# Nanobody variants against an integration host factor-like protein

The target is the integration host factor-like helix-two turn-helix domain-containing protein from Acidimicrobiales bacterium.

Target sequence: MQTSGEREAAYAHIAAVRSSWAGYKQRVIDGDLSYDEIFVIADEDPVLATMKLLPLIESIPEVGKVRSRRALEGCGIGEAVTVADVKGHDRAALRSALELGSE

Starting nanobody, numbered sequentially along the chain: QVQLVESGGGLVQPRGSLRLSCAASGFTVRRYLVSWYRQAPGKEREMVSTIAGIIDITNYSDSVKGRFTISRDNAKNTVYLHMNSLKPEDTAVYYCNAYLPGGNPWGQGTQVTVSS

A model of the two together, with the target as the first chain:
Amino acid sequence: MQTSGEREAAYAHIAAVRSSWAGYKQRVIDGDLSYDEIFVIADEDPVLATMKLLPLIESIPEVGKVRSRRALEGCGIGEAVTVADVKGHDRAALRSALELGSE
Amino acid sequence: QVQLVESGGGLVQPRGSLRLSCAASGFTVRRYLVSWYRQAPGKEREMVSTIAGIIDITNYSDSVKGRFTISRDNAKNTVYLHMNSLKPEDTAVYYCNAYLPGGNPWGQGTQVTVSS
């Protein structure tokens, strides 16, 4: 049986992680975190690694929600995958399917 | 052995400043979410600020935004909370916490008291 303090700390911890994920998403919206950088950083950053990929790629300024979902479907990648779930060859295929330029 | 040790608390006058330190051992603060929480007497522990990831994604509760700054020194494996414009309502025990694969360790806390 958890104490009230332990339960509340667990809820607050979940909120802290979600706030951090919102921060990553905002960096993508602002153009401060590119598609390629997401994967490079996530290889060393467990917080980003566990974030769902779809919110990030749909936040890329030239992409949006429709292109993101079509690209995932075309690559056979589920909409619920985390950044860490997408490995090297799928990263390249998804980049192409999103119609991203050189960067 | 994972350990977090808070320090830097003390007695301070209103509108004063303090810097709290959270020294970590057994893991690197560079890669993980580290947070400051506080607990005032008779109140529940509340999140104050978080810092996450290798690109320093930071967040603050509404009650401390603009007054507190969280930062990280990876060489010293330490997370700081820079507290400015302190108010009596900031009086609490301040704890740091880490989100790790093996658990969520807490420090023992450091008391901050803002006198009237």

All structures and shifts in binding described here are computational predictions, not measurements.

## p.Ile54Val/p.Ile57Thr

This pair of CDR2 changes is predicted to weaken binding greatly, so the starting design remains the current lead. Originally, Ile54 rests against target Ile41 and makes a backbone hydrogen bond to Asp45, while Ile57 covers target Ser20, Gly23, Tyr24 and Arg27. Both replacements remove nonpolar surface, a possible cause, but the variant has no reliable modelled position to inspect.

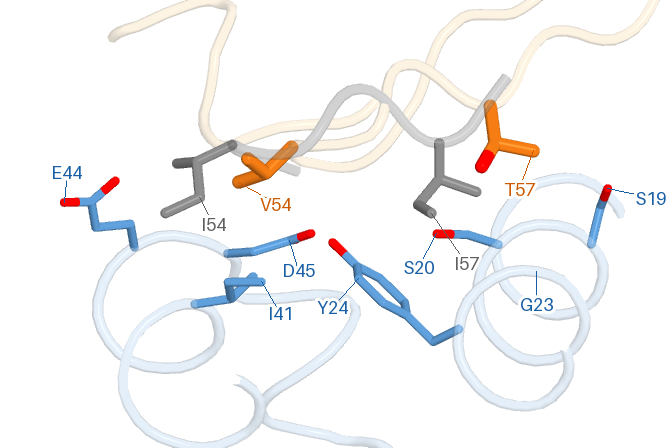
Changes p.Ile54Val/p.Ile57Thr near target Ser20, Tyr24, Ile41 and Asp45, with old side chains gray, new ones orange and target residues blue. The close-ups each come from a single predicted structure, whose polar contacts are dashed; the text goes by what most predictions agree on, which may be fewer bonds.

## p.Ile54Trp

Tryptophan at position 54 is predicted to weaken binding and is not kept. The complex cannot be modelled with confidence. The indole ring may be too bulky for the space isoleucine occupies beside target Ile41 and Asp45.

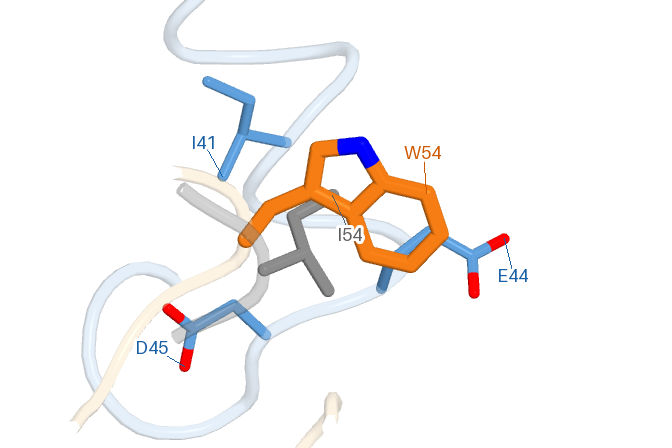
Change p.Ile54Trp beside target Ile41, Glu44 and Asp45.

## p.Ala52Leu/p.Ile54Val/p.Ile55Leu

These CDR2 changes leave predicted binding about the same, and the current lead stands. Ala52 touches only target Val47, whereas Leu52 also reaches Ala16, Val17 and Ser20. Val54 and Leu55 add backbone hydrogen bonds to target Tyr24 and Arg27, respectively, while binder Tyr99 loses target Val17. The contacts do not explain why the richer interface brings no gain.

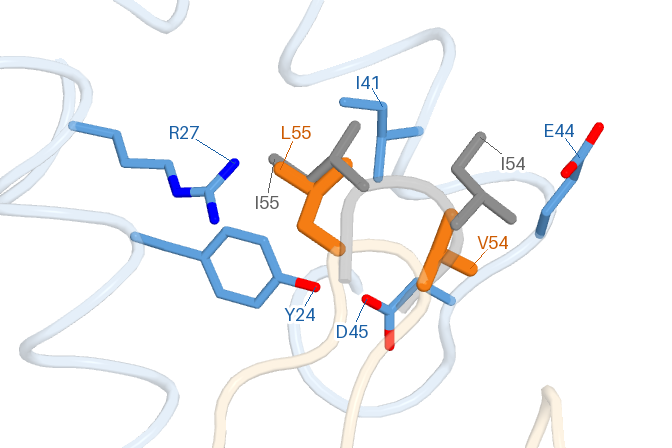
Changes p.Ile54Val/p.Ile55Leu among target Tyr24, Arg27, Ile41 and Asp45.

## p.Ala52Leu/p.Ile54Val/p.Ile57Thr

This combination is predicted to strengthen binding and becomes the current lead. Leu52 extends from target Val47 to Ala16 and Val17. Val54 keeps the backbone bond to Asp45 but leaves Ile41, and Thr57 settles on target Ser19 and Ser20, hydrogen bonding to the latter. The nanobody shifts, bringing its Leu33 onto target Ala12 and His13 and taking its Tyr37 off Ala12.

Only Leu52 separates this variant from the first trial, so it makes the difference in this background, probably by filling a hydrophobic patch that alanine leaves largely uncovered.

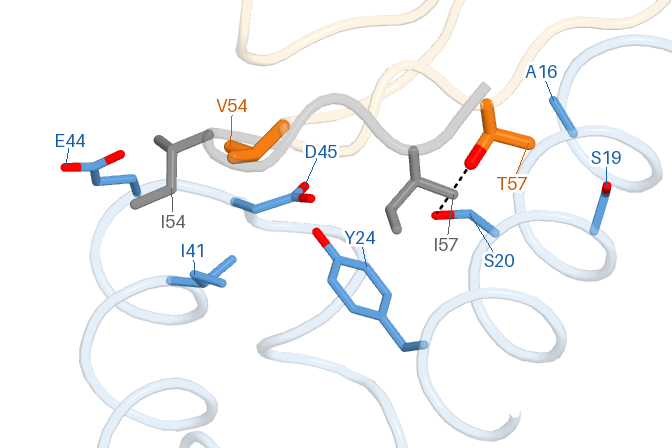
Changes p.Ile54Val/p.Ile57Thr near target Ser19, Ser20, Ile41 and Asp45.

## p.Leu33Thr/p.Tyr99Trp/p.Asn104Ala

A large weakening of binding is predicted for this set, which is dropped. In the current lead, CDR1 Leu33 contacts target Ala12 and His13, CDR3 Tyr99 covers Ala9, Ala10 and His13, and CDR3 Asn104 touches Ala9. All three contacts with this helical face are altered at once, and without a dependable model the loss cannot be assigned to any one.

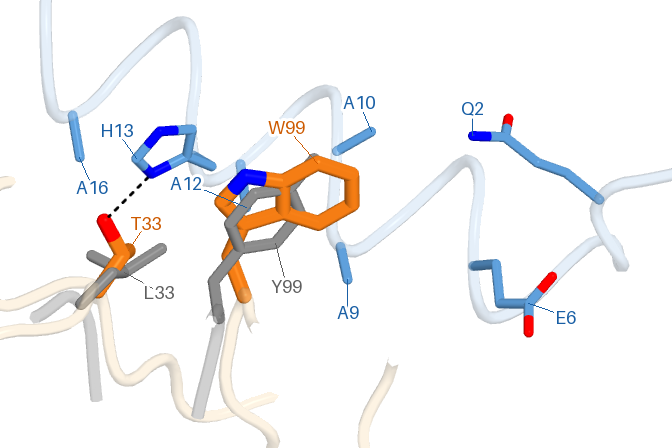
Changes p.Leu33Thr/p.Tyr99Trp near target Ala9, Ala10, Ala12 and His13.

## p.Leu52Ser/p.Val54Leu

The pair is predicted to weaken binding sharply and is not retained. No credible arrangement of the complex emerges. Small, polar serine probably cannot replace leucine against target Ala16, Val17 and Val47, although the larger residue at position 54, beside target Asp45, may also contribute.

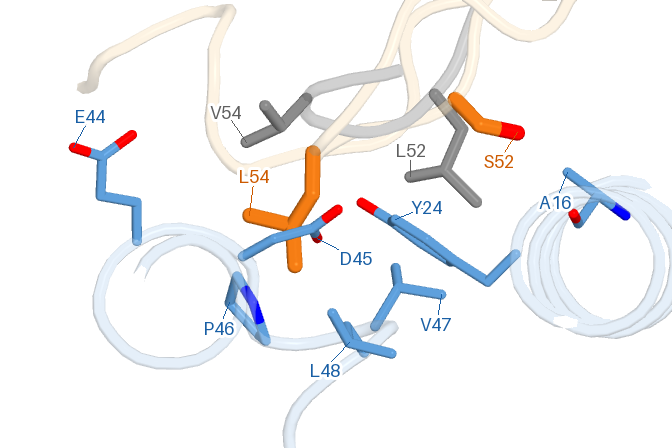
Changes p.Leu52Ser/p.Val54Leu, overlaid on the earlier design's pose, near target Ala16, Asp45 and Val47.

## p.Asp56Pro

Proline at CDR2 position 56 is predicted to strengthen binding greatly, giving a new current lead. Neither the aspartate nor the proline holds a lasting contact with the target. Neighboring Ile55, however, gains a backbone hydrogen bond to target Tyr24 and contact with Ile41, while leaving Gly23. Thr57 loses its bond to target Ser20, and binder Leu33 leaves Ala12. Proline restricts the backbone, so it plausibly holds the loop in a shape that suits the target.

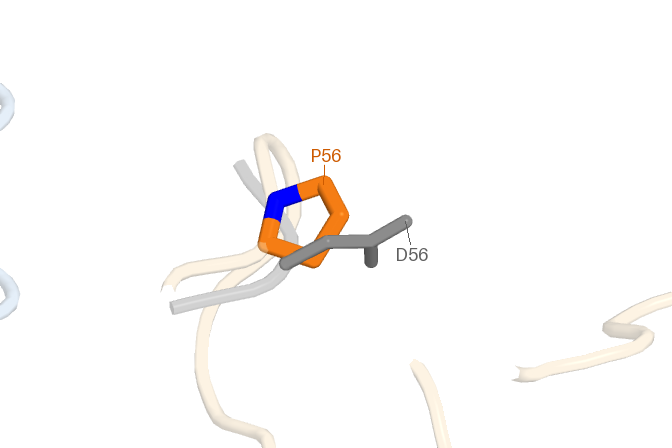
Change p.Asp56Pro, with no target residue near enough to be drawn.

## p.Ile55Leu/p.Tyr99Trp

Together these changes are predicted to strengthen binding, and both enter the current lead. Leu55 preserves isoleucine's contacts with target Tyr24, Arg27 and Ile41, including the backbone bond. Trp99 covers target Ala9, Ala10 and His13 as tyrosine does, and adds a hydrogen bond to His13. A broad ring with a hydrogen-bond donor seems suited to small alanines beside a histidine, but neither change is tested alone.

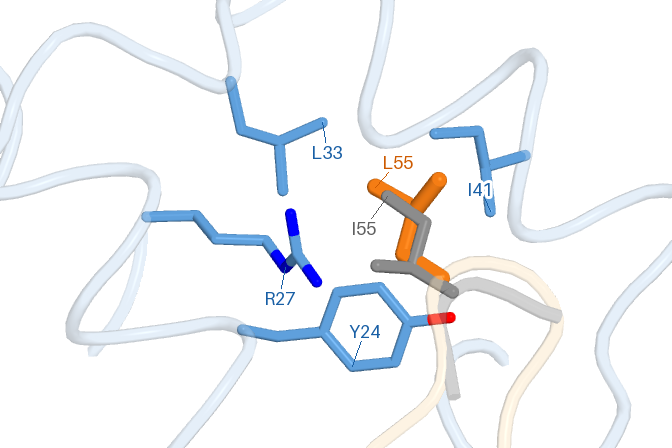
Change p.Ile55Leu near target Tyr24, Arg27, Leu33 and Ile41.

## p.Arg31Thr/p.Pro56Val

Binding is predicted to weaken substantially, and the current lead is unchanged. CDR1 Arg31 hydrogen bonds to the backbone of target Glu44 and lies against Glu44 and Pro46, but the shorter threonine only grazes this loop. Val56 lacks proline's faint contact with target Arg27. Val54 also loses its backbone bond to target Tyr24, though Leu55 picks up target Leu33. Lost reach and a looser CDR2 could both matter.

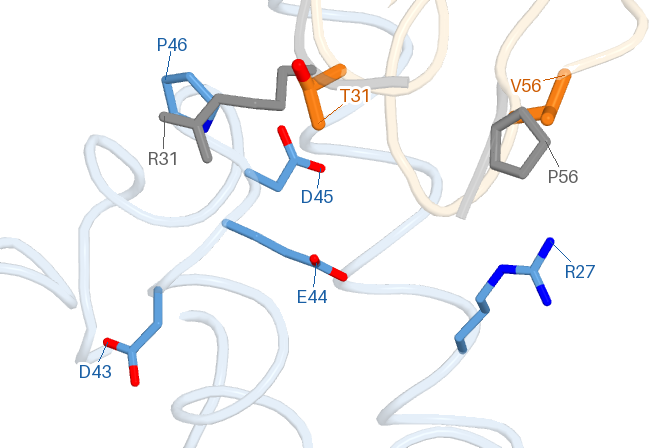
Changes p.Arg31Thr/p.Pro56Val near target Arg27, Glu44 and Pro46.

## p.Leu55Val/p.Asn59Leu

This CDR2 pair is predicted to weaken binding markedly and is set aside. Val55 still touches target Tyr24 and Arg27 but loses Ile41 and the backbone bond to Tyr24, perhaps because it is too short. Leu59 trades asparagine's hydrogen bond to target Ser19 for packing against Ala15, Ala16 and Ser19. The new contacts apparently do not compensate.

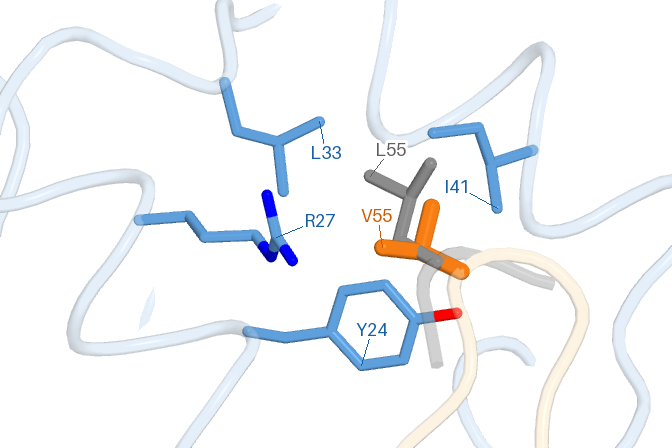
Change p.Leu55Val near target Tyr24, Arg27 and Ile41.

## p.Arg31Tyr/p.Leu55Val/p.Pro56Lys

The three changes are predicted to weaken binding greatly, and none is kept. The variant's placement is uncertain, so any explanation rests on what is removed: the arginine that bonds to target Glu44, the leucine spanning Tyr24 and Ile41, and the constraining proline. Lys56 may also bring positive charge near target Arg27.

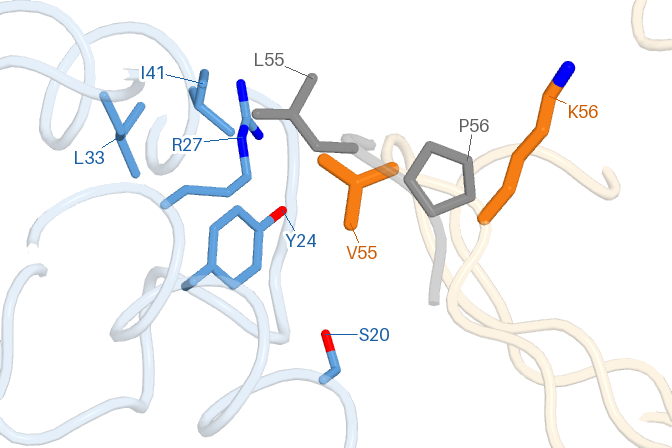
Changes p.Leu55Val/p.Pro56Lys near target Tyr24, Arg27 and Ile41.

## p.Tyr32Pro/p.Leu52Val/p.Gly53Leu

Much weaker binding is predicted for this variant, leaving the current lead in place. No trustworthy complex is obtained. Pro32 removes the CDR1 ring that contacts target Pro46, and Val52 shortens the side chain covering Ala16, Val17, Ser20 and Val47. Leu53 adds bulk where glycine skims target Ser20, Tyr24 and Asp45. Any of these could be responsible.

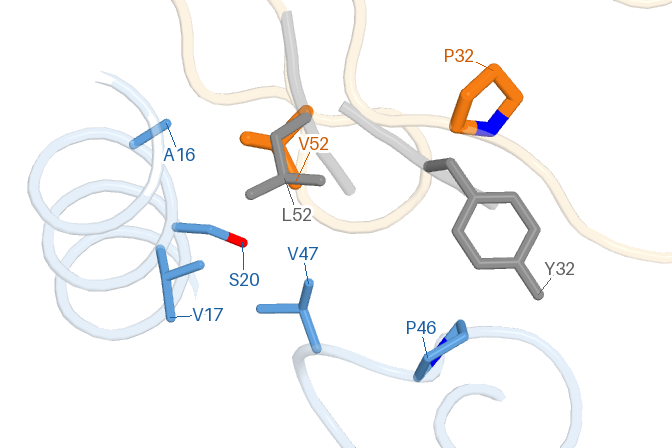
Changes p.Tyr32Pro/p.Leu52Val, overlaid on the earlier design's pose, near target Val17, Pro46 and Val47.

## p.Val54Phe/p.Leu55Trp

These aromatic replacements are predicted to weaken binding severely and are discarded. Phe54 retains valine's backbone bonds to target Tyr24 and Asp45 but loses contact with Glu44. Trp55 reaches target Leu33 yet gives up its own backbone bond to Tyr24. Binder Arg31, Leu52 and Asn59 also lose contacts, suggesting that the added bulk unseats the surrounding interface.

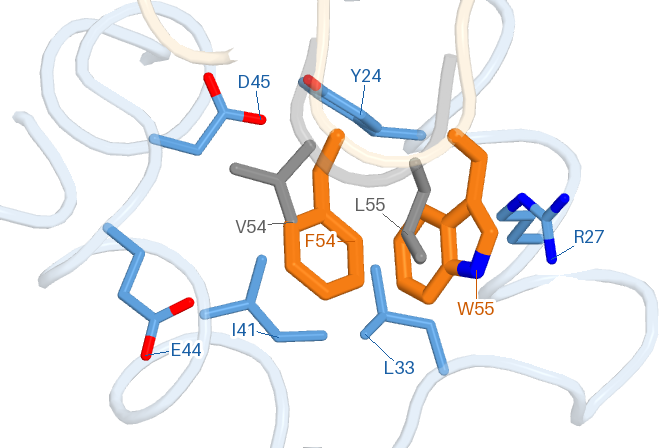
Changes p.Val54Phe/p.Leu55Trp among target Tyr24, Leu33, Ile41 and Asp45.

## p.Pro56Gln

On its own, glutamine at position 56 is predicted to weaken binding greatly, so proline stays. Gln56 makes no stable target contact. Binder Arg31, Leu33 and Leu52 lose packing against target Glu44, Ala16 and Ser20, respectively, while Leu55 gains Gly23. Because glutamine is also uncharged, proline's advantage over aspartate more likely reflects loop shape than charge removal alone.

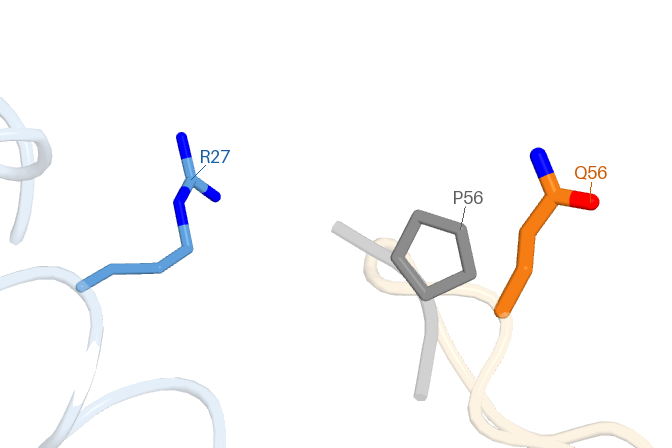
Change p.Pro56Gln near target Arg27.

## p.Arg30Lys

Predicted binding is essentially unchanged by this CDR1 change, and the current lead keeps arginine. Lysine preserves the salt bridge to target Glu44, so either positive side chain appears adequate. Elsewhere, the binder's own Glu44 gains a hydrogen bond to target Ser4, and Asn59 loses its bond to target Ser19.

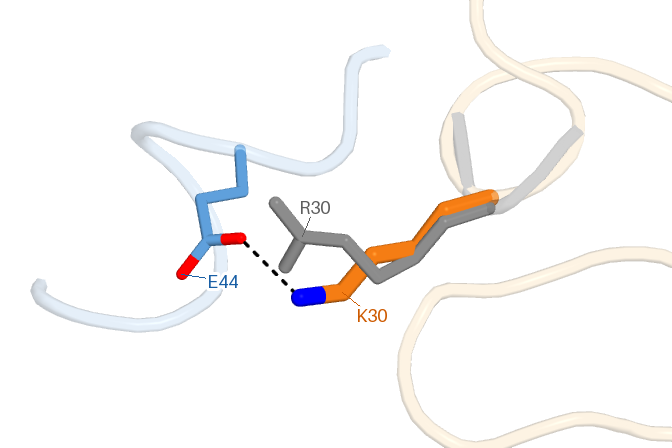
Change p.Arg30Lys beside target Glu44.

## p.Leu33Lys

Lysine at binder position 33 is predicted to weaken binding drastically and is not adopted. Leucine sits against target His13 and Ala16, whereas the variant cannot be placed reliably. Burying a charge on this largely nonpolar helical face is a likely cause.

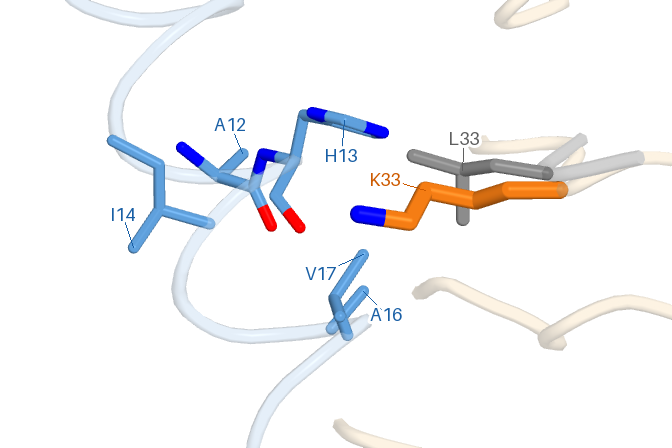
Change p.Leu33Lys, overlaid on the earlier design's pose, near target Ala12, His13 and Ala16.

## The resulting design and the target's preferences

The best design carries p.Ala52Leu/p.Ile54Val/p.Ile55Leu/p.Asp56Pro/p.Ile57Thr/p.Tyr99Trp. It is predicted to bind much more strongly than the starting nanobody, with a confidently modelled interface.

Final sequence: QVQLVESGGGLVQPRGSLRLSCAASGFTVRRYLVSWYRQAPGKEREMVSTILGVLPTTNYSDSVKGRFTISRDNAKNTVYLHMNSLKPEDTAVYYCNAWLPGGNPWGQGTQVTVSS

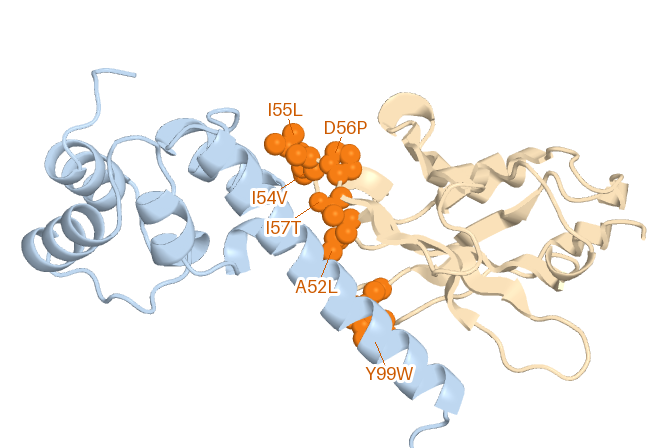
The final complex, with the target pale blue, the binder pale orange and side chains that differ from the start as orange spheres.

The predictions favor a CDR2 with medium-sized aliphatic side chains and a constrained backbone. Leu52 covers target Ala16, Val17, Ser20 and Val47, while Val54 and Leu55 meet Ile41 and use their backbones to bond with Tyr24 and, for Val54, Asp45. Proline is the preferred residue at position 56 despite scarcely touching the target. Polar Thr57 and Asn59 lie by target Ser19, though their individual value is not established.

Outside CDR2, the favored design places nonpolar Leu33 and aromatic Trp99 against target His13 and nearby alanines. It meets target Glu44 with a positive residue at position 30 and the long Arg31, and target Pro46 with Tyr32.

The predictions argue most directly against lysine at binder position 33, replacing Pro56 and placing tryptophan at position 54. Shortening residues 31, 52 or 55, or making both 54 and 55 aromatic, also appears unfavorable, although that evidence comes from combined changes.